Interviewer: The target is L-rhamnose mutarotase: MQRVCFLLKVRRDRIAEYRERHAAVWPEMCEALSATGWHNYSLFLRDDGLLVGYLETEDFAAARSGMEATEVNARWQAEMGPLFESLDGDRPDEAMKPLTEVFHLA

The starting design is a 76-residue minibinder: SRARARKLLRKIEAARRFVAGLSPRRRRKHRPILRSMARRYRERVAAIDDFDADPRLRRRARKEIDFLEALLRRSQ

Modelled complex:
Amino acid sequence: MQRVCFLLKVRRDRIAEYRERHAAVWPEMCEALSATGWHNYSLFLRDDGLLVGYLETEDFAAARSGMEATEVNARWQAEMGPLFESLDGDRPDEAMKPLTEVFHLA
Amino acid sequence: SRARARKLLRKIEAARRFVAGLSPRRRRKHRPILRSMARRYRERVAAIDDFDADPRLRRRARKEIDFLEALLRRSQ
């Protein structure tokens, strides 16, 4: 099992909407995440818009690739994209660059 | 471009490997979503001009999607 952590930045003026949208993530989106290998997936939001994502997966490239191909993710990413600070033309799910793990305690 | 077509092919190969590694129970549980994923890959392969630069890449991508779909049929 691979541990993955990534950072994104939610626009300061869109933080309230981001929270609201994630209080009731679409059930189809949750099922797609499970189906494509996203386990123990958490999103943590700092009050300035820094978003920390953490998940566990068998293979992150496969998990991202699987989600990218689902119709529900295409709809979700289209709605979420405007909430994030500059992604250089990328969708939020394309901008998830894994951080280096420097310590782990089981 | 040829580079974009290769990227899509690698994504499809990764998805096929992931589905092949699922238990039959997990494949059955998520079959509607996994079938939607396969259908969307097939649509992208057919629609993206990048494969026009190398038709062999399109054929390889279609073969991978066929294999992915066959795995999902065996789960039922």
């Amino acid at each position: 099992m691979q541990r993955v952590c990534f950072l994104l930045k939610v626009r300061r003026d869109r933080i309230a909407e981001y929270r609201e949208r994630h209080a009731a993530v679409w059930p189809e989106m949750c099922e797609a995440l499970s189906a494509t290998g996203w386990h123990n997936y958490s999103l943590f939001l700092r009050d300035d818009g820094l978003l920390v994502g953490y998940l566990e997966t068998e293979d992150f490239a496969a998990a991202r690739s699987g989600m990218e191909a689902t119709e529900v993710n295409a709809r979700w990413q289209a709605e979420m994209g405007p909430l994030f600070e500059s992604l250089d033309g990328d969708r939020p799910d394309e901008a998830m660059k894994p951080l280096t793990e420097v310590f782990h305690l089981a | 471009s040829r580079a974009r077509a290769r990227k899509l092919l690698r994504k499809i190969e990764a998805a096929r490997r992931f589905v092949a590694g699922l238990s039959p129970r997990r494949r059955r549980k998520h079959r509607p979503i996994l079938r939607s994923m396969a259908r969307r890959y097939r649509e992208r392969v057919a629609a993206i001009d990048d494969f026009d630069a190398d038709p062999r890449l399109r054929r390889r991508a279609r073969k991978e999607i066929d294999f992915l779909e066959a795995l999902l049929r065996r789960s039922q």

What is the site like?

Designer: It is mostly helical, around target residues 28–36 and 59–71. Small side chains such as A35 and A69 lie among acidic ones, including E31, E68 and E71. All structures and binding effects here are predictions, and experiments might disagree.

Interviewer: Does S36G, in the binder's second helix, make it bind more tightly?

Designer: The start has no reliable pose, so the serine's contacts are unknown. The prediction is yes, more tightly, making this the working design. Glycine only grazes target A69; losing the side chain may let the helix approach more closely.

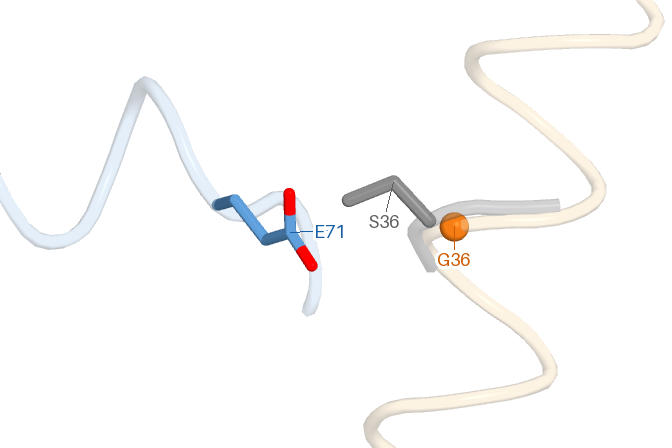
S36G near target E71, with the old side chain gray, the new residue orange and the target blue. Only one of the repeated predictions is pictured each time, with dashes for its possible hydrogen bonds; the description keeps to bonds found in a majority of the models.

Interviewer: What does I33L do to complex formation?

Designer: I33, on helix 2, rests against target E31, A32 and A35. Complex formation is predicted to be strongly disfavoured. No dependable pose remains, perhaps because leucine branches in a different place.

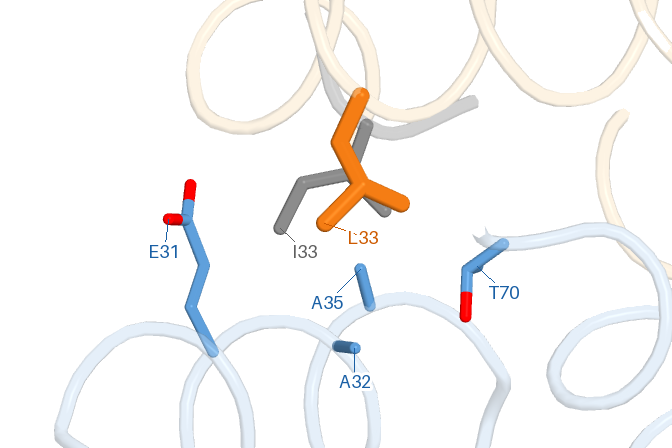
I33L with target E31, A32, A35 and T70.

Interviewer: With I33M at that same patch, would binding get stronger?

Designer: No, it is predicted to weaken, though less severely. The pose is again uncertain. Both replacements are hydrophobic, so isoleucine's shape probably matters, and it stays.

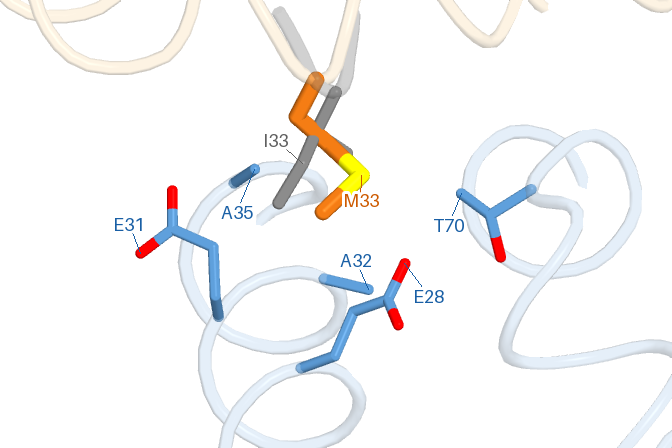
I33M with target E28, E31, A32, A35 and T70.

Interviewer: Does K29N/H30I make a weaker binder?

Designer: On helix 2, K29 brushes target E31, while H30 hydrogen-bonds to it and touches target S34 and A35. Yes, a much weaker binder is predicted, with no settled pose. Isoleucine cannot make that hydrogen bond, but either mutation could be responsible.

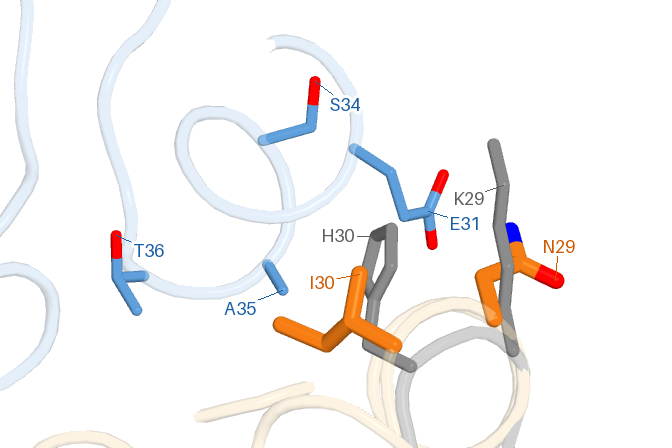
K29N/H30I laid onto the earlier design's pose, with target E31, S34, A35 and T36.

Interviewer: Does K11R/R39E reduce affinity?

Designer: K11, on helix 1, has a backbone hydrogen bond with target S65 and a salt bridge to E68; R39, on helix 2, pairs with target E71. Yes, predicted affinity drops sharply, and the pose becomes unreliable. Glutamate may repel E71, though its effect isn't isolated.

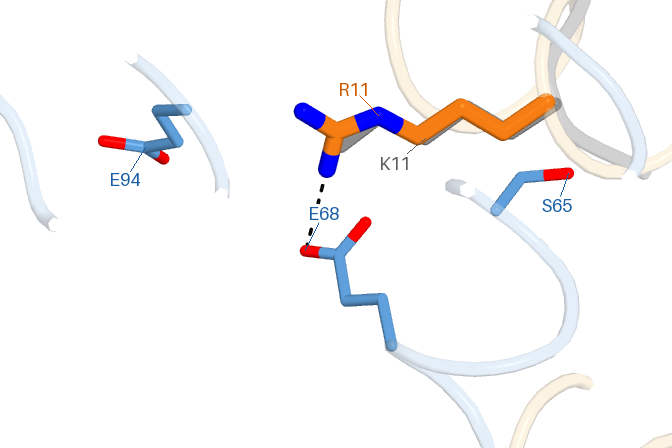
K11R with target S65, E68 and E94.

Interviewer: After R26Y/M37L, is binding more or less avid?

Designer: On helix 2, R26 forms a salt bridge with target E58, and M37 covers target G66 and A69. Far less avid, as modelled, with no clear placement. The lost charge or leucine's shorter reach could explain it.

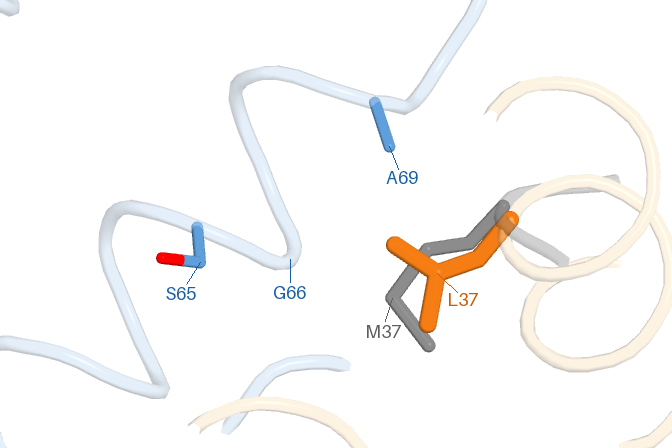
M37L with target S65, G66 and A69.

Interviewer: Does the R40S mutant bind more tightly than the working design?

Designer: R40, on helix 2, hydrogen-bonds to the target's A69 backbone and lies along A69, T70 and E71. No, about as tightly in the prediction, so it isn't kept. Serine retains both A69 interactions, and binder F18 gains contact with target E58. The long side chain seems dispensable.

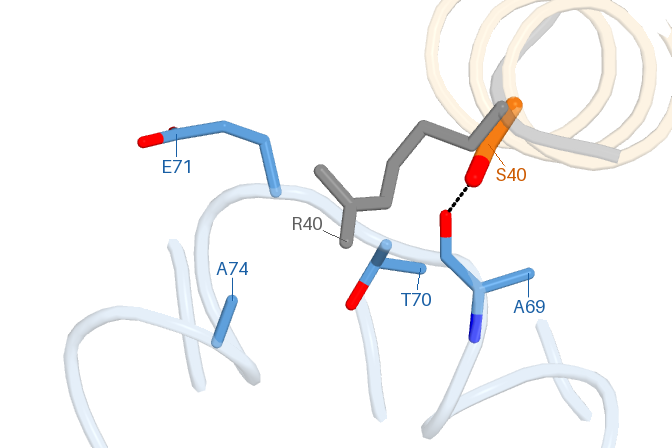
R40S with target A69, T70, E71 and A74.

Interviewer: How should Y41V affect complex formation?

Designer: Y41, on helix 2, hydrogen-bonds to the target's S65 backbone and leans on A69. Complex formation is predicted to be heavily disfavoured. No convincing pose emerges; valine is probably too short to replace the ring.

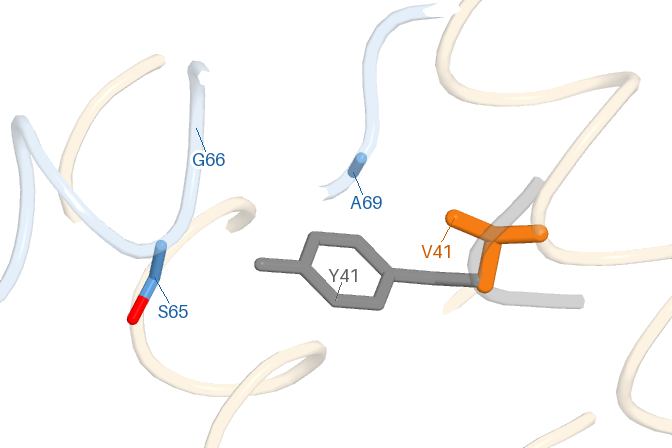
Y41V with target S65, G66 and A69.

Interviewer: Would K11H/M37Y strengthen binding?

Designer: K11 engages target S65 and E68, and M37 meets target G66 and A69. No, computed binding weakens greatly, leaving the pose unresolved. Mostly neutral histidine may lose the salt bridge, or tyrosine may crowd the target helix.

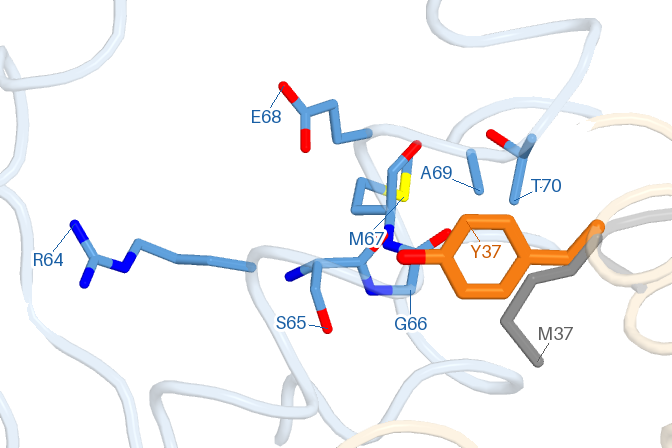
M37Y laid onto the earlier design's pose, with target residues R64 through T70.

Interviewer: Is the binder weaker with K7R?

Designer: K7, on helix 1, forms a salt bridge with target D93. Not weaker, just about equivalent by prediction, and lysine stays. Arginine finds no lasting contact, suggesting that this bridge contributes little.

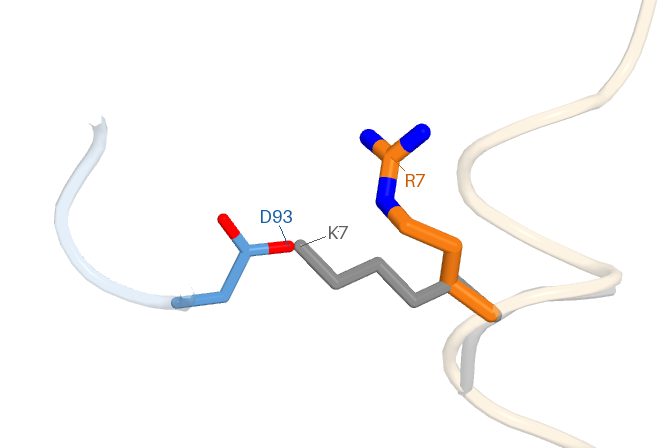
K7R with target D93.

Interviewer: Does R40T lower affinity?

Designer: The arginine spans target A69 to E71. No, predicted affinity increases, and R40T joins S36G in the working design. Threonine keeps the hydrogen bond and packing with A69. Binder R44 gains a salt bridge to target E68 and a hydrogen bond to its backbone, while binder K11 loses its E68 bridge and S65 hydrogen bond. Since serine brings no gain, threonine's extra methyl group may improve the seating.

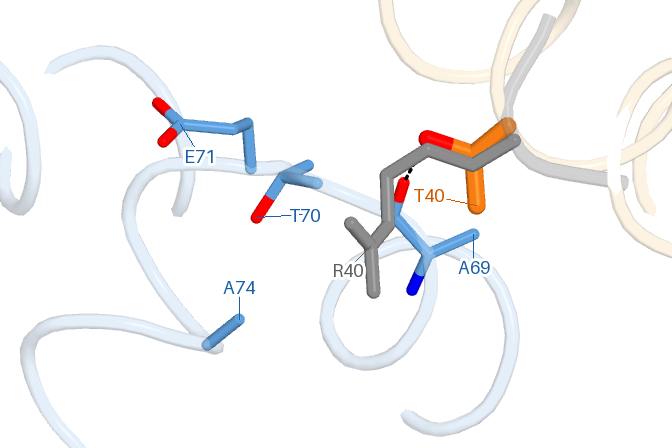
R40T with target A69, T70, E71 and A74.

Interviewer: With H30A, does it bind more or less avidly?

Designer: H30 now sits against target S34 and A35. Much less avidly, the prediction says, and without a trustworthy pose. Alanine presumably leaves that patch uncovered.

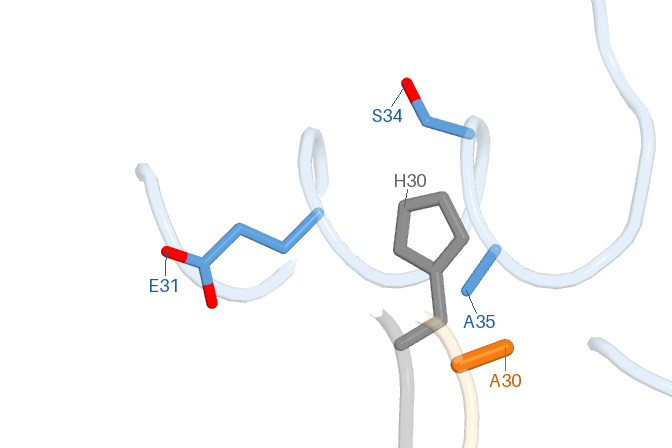
H30A with target E31, S34 and A35.

Interviewer: Does L34Y tighten binding?

Designer: L34, on helix 2, just reaches target A35. No, modelled binding is about as tight, so leucine stays. Tyrosine presses on A35 and hydrogen-bonds to its backbone, and binder K11 regains its bridge to target E68. However, binder R44 loses its own bridge and H30 leaves target S34, so the changes may cancel.

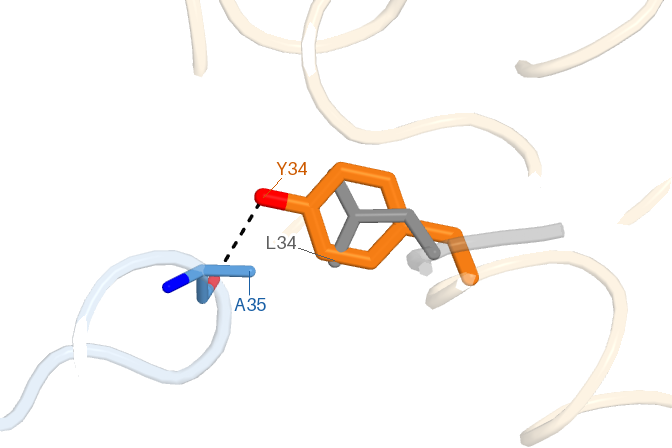
L34Y with target A35.

Interviewer: What is expected for complex formation with R26N/Y41H?

Designer: R26 pairs with target E58, and Y41 meets target S65 and A69. Formation is predicted to be strongly disfavoured, with no definite pose. The missing charge, the smaller and more polar ring, or both may be responsible.

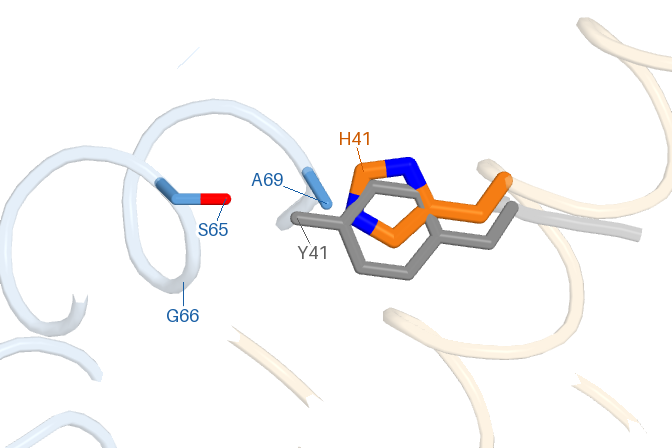
Y41H with target S65, G66 and A69.

Interviewer: If the binder carried F18T/H30I, would binding get stronger?

Designer: F18, on helix 1, lies over target T36, G37 and A62, and H30 over target S34 and A35. No, it is expected to weaken greatly. The pose is uncertain. This fits a need for histidine at 30, although F18T could also contribute.

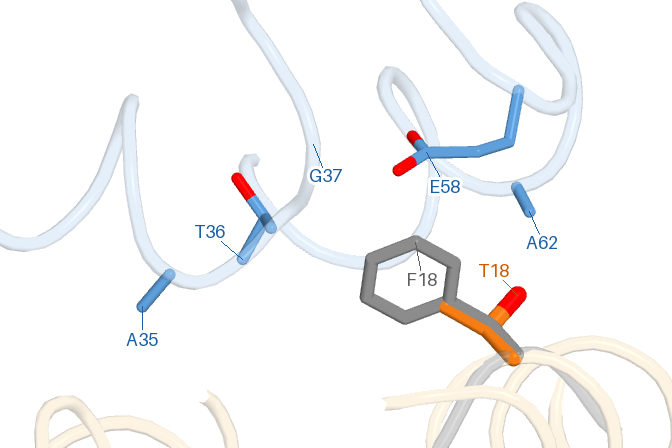
F18T laid onto the earlier design's pose, with target A35, T36, G37, E58 and A62.

Interviewer: Does Y41G make it a weaker binder?

Designer: That removes the side chain touching target S65 and A69. Yes, far weaker by prediction, with no reliable placement. As with valine, the ring's packing is probably missed, and glycine may also loosen the helix here.

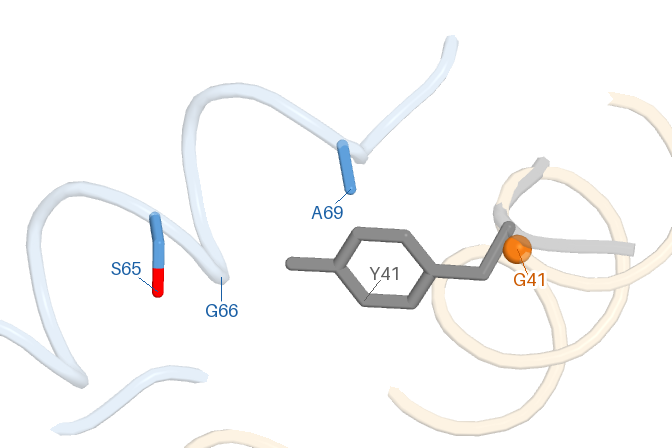
Y41G laid onto the earlier design's pose, with target S65, G66 and A69.

Interviewer: Does F18L/Y41F reduce affinity?

Designer: F18 covers target T36, G37 and A62, while Y41 contacts target S65 and A69. No, computed affinity rises, and both enter the working design. Leucine touches only T36; phenylalanine keeps A69 without the S65 hydrogen bond. Binder K11 takes over the target E68 bridge from R44, H30 trades target S34 for E31, and I33 leaves target A35. The hydroxyl appears dispensable, but these contacts don't clearly explain the gain, and neither mutation can be credited alone.

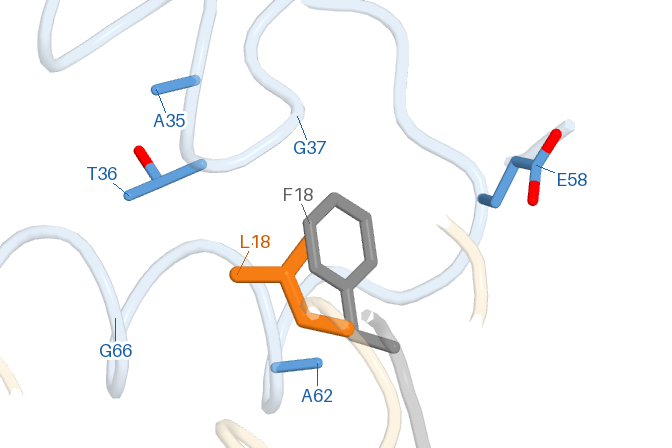
F18L with target A35, T36, G37, E58, A62 and G66.

Interviewer: After L34F/E43R, is binding more or less avid?

Designer: On helix 2, L34 skims target A35, and E43 has no consistent partner. More avid, as predicted, and both are kept. Phenylalanine settles against A35, and arginine forms a salt bridge with target E71. Fuller packing, better charge matching or both could account for it.

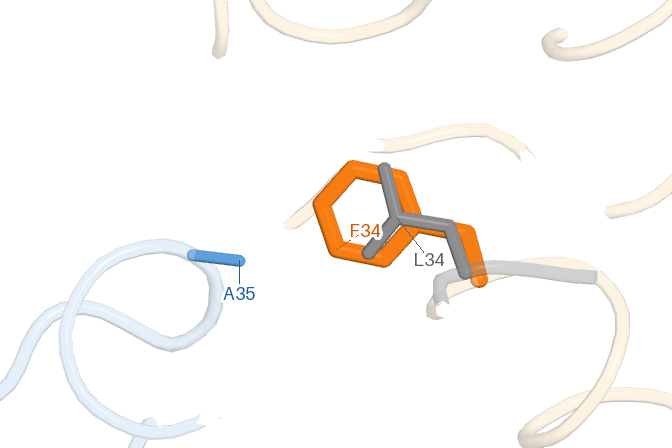
L34F with target A35.

Interviewer: Which design is best overall?

Designer: The one carrying F18L/L34F/S36G/R40T/Y41F/E43R, with a confidently modelled interface and far better predicted binding than the start: SRARARKLLRKIEAARRLVAGLSPRRRRKHRPIFRGMARTFRRRVAAIDDFDADPRLRRRARKEIDFLEALLRRSQ

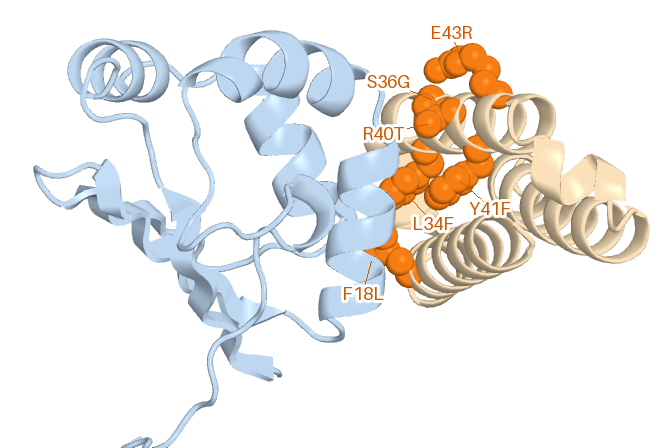
The final complex, target pale blue and binder pale orange, with side chains that differ from the start as orange spheres.

Interviewer: What does this target want from a binder?

Designer: The predictions favour a helix fitted closely over the target's small residues. Binder H30, I33 and F34 cover target E31, A32 and A35, with histidine also hydrogen-bonding to E31. Binder M37, T40 and F41 gather around target A69, supplying a flexible hydrophobic chain, a small hydrogen-bond donor and a six-membered aromatic ring. Glycine suits binder position 36, and L18 adds packing on target T36.

Around that core, they favour positive charge: binder K11 and R44 by target E68, R17 by target D59, and R39 and R43 by target E71. They argue against reshaping I33, trimming H30 or removing the ring at 41. Replacing M37, removing the charge at 11 or 26, or putting an acid at 39 also looks risky, though that evidence comes only from paired mutations.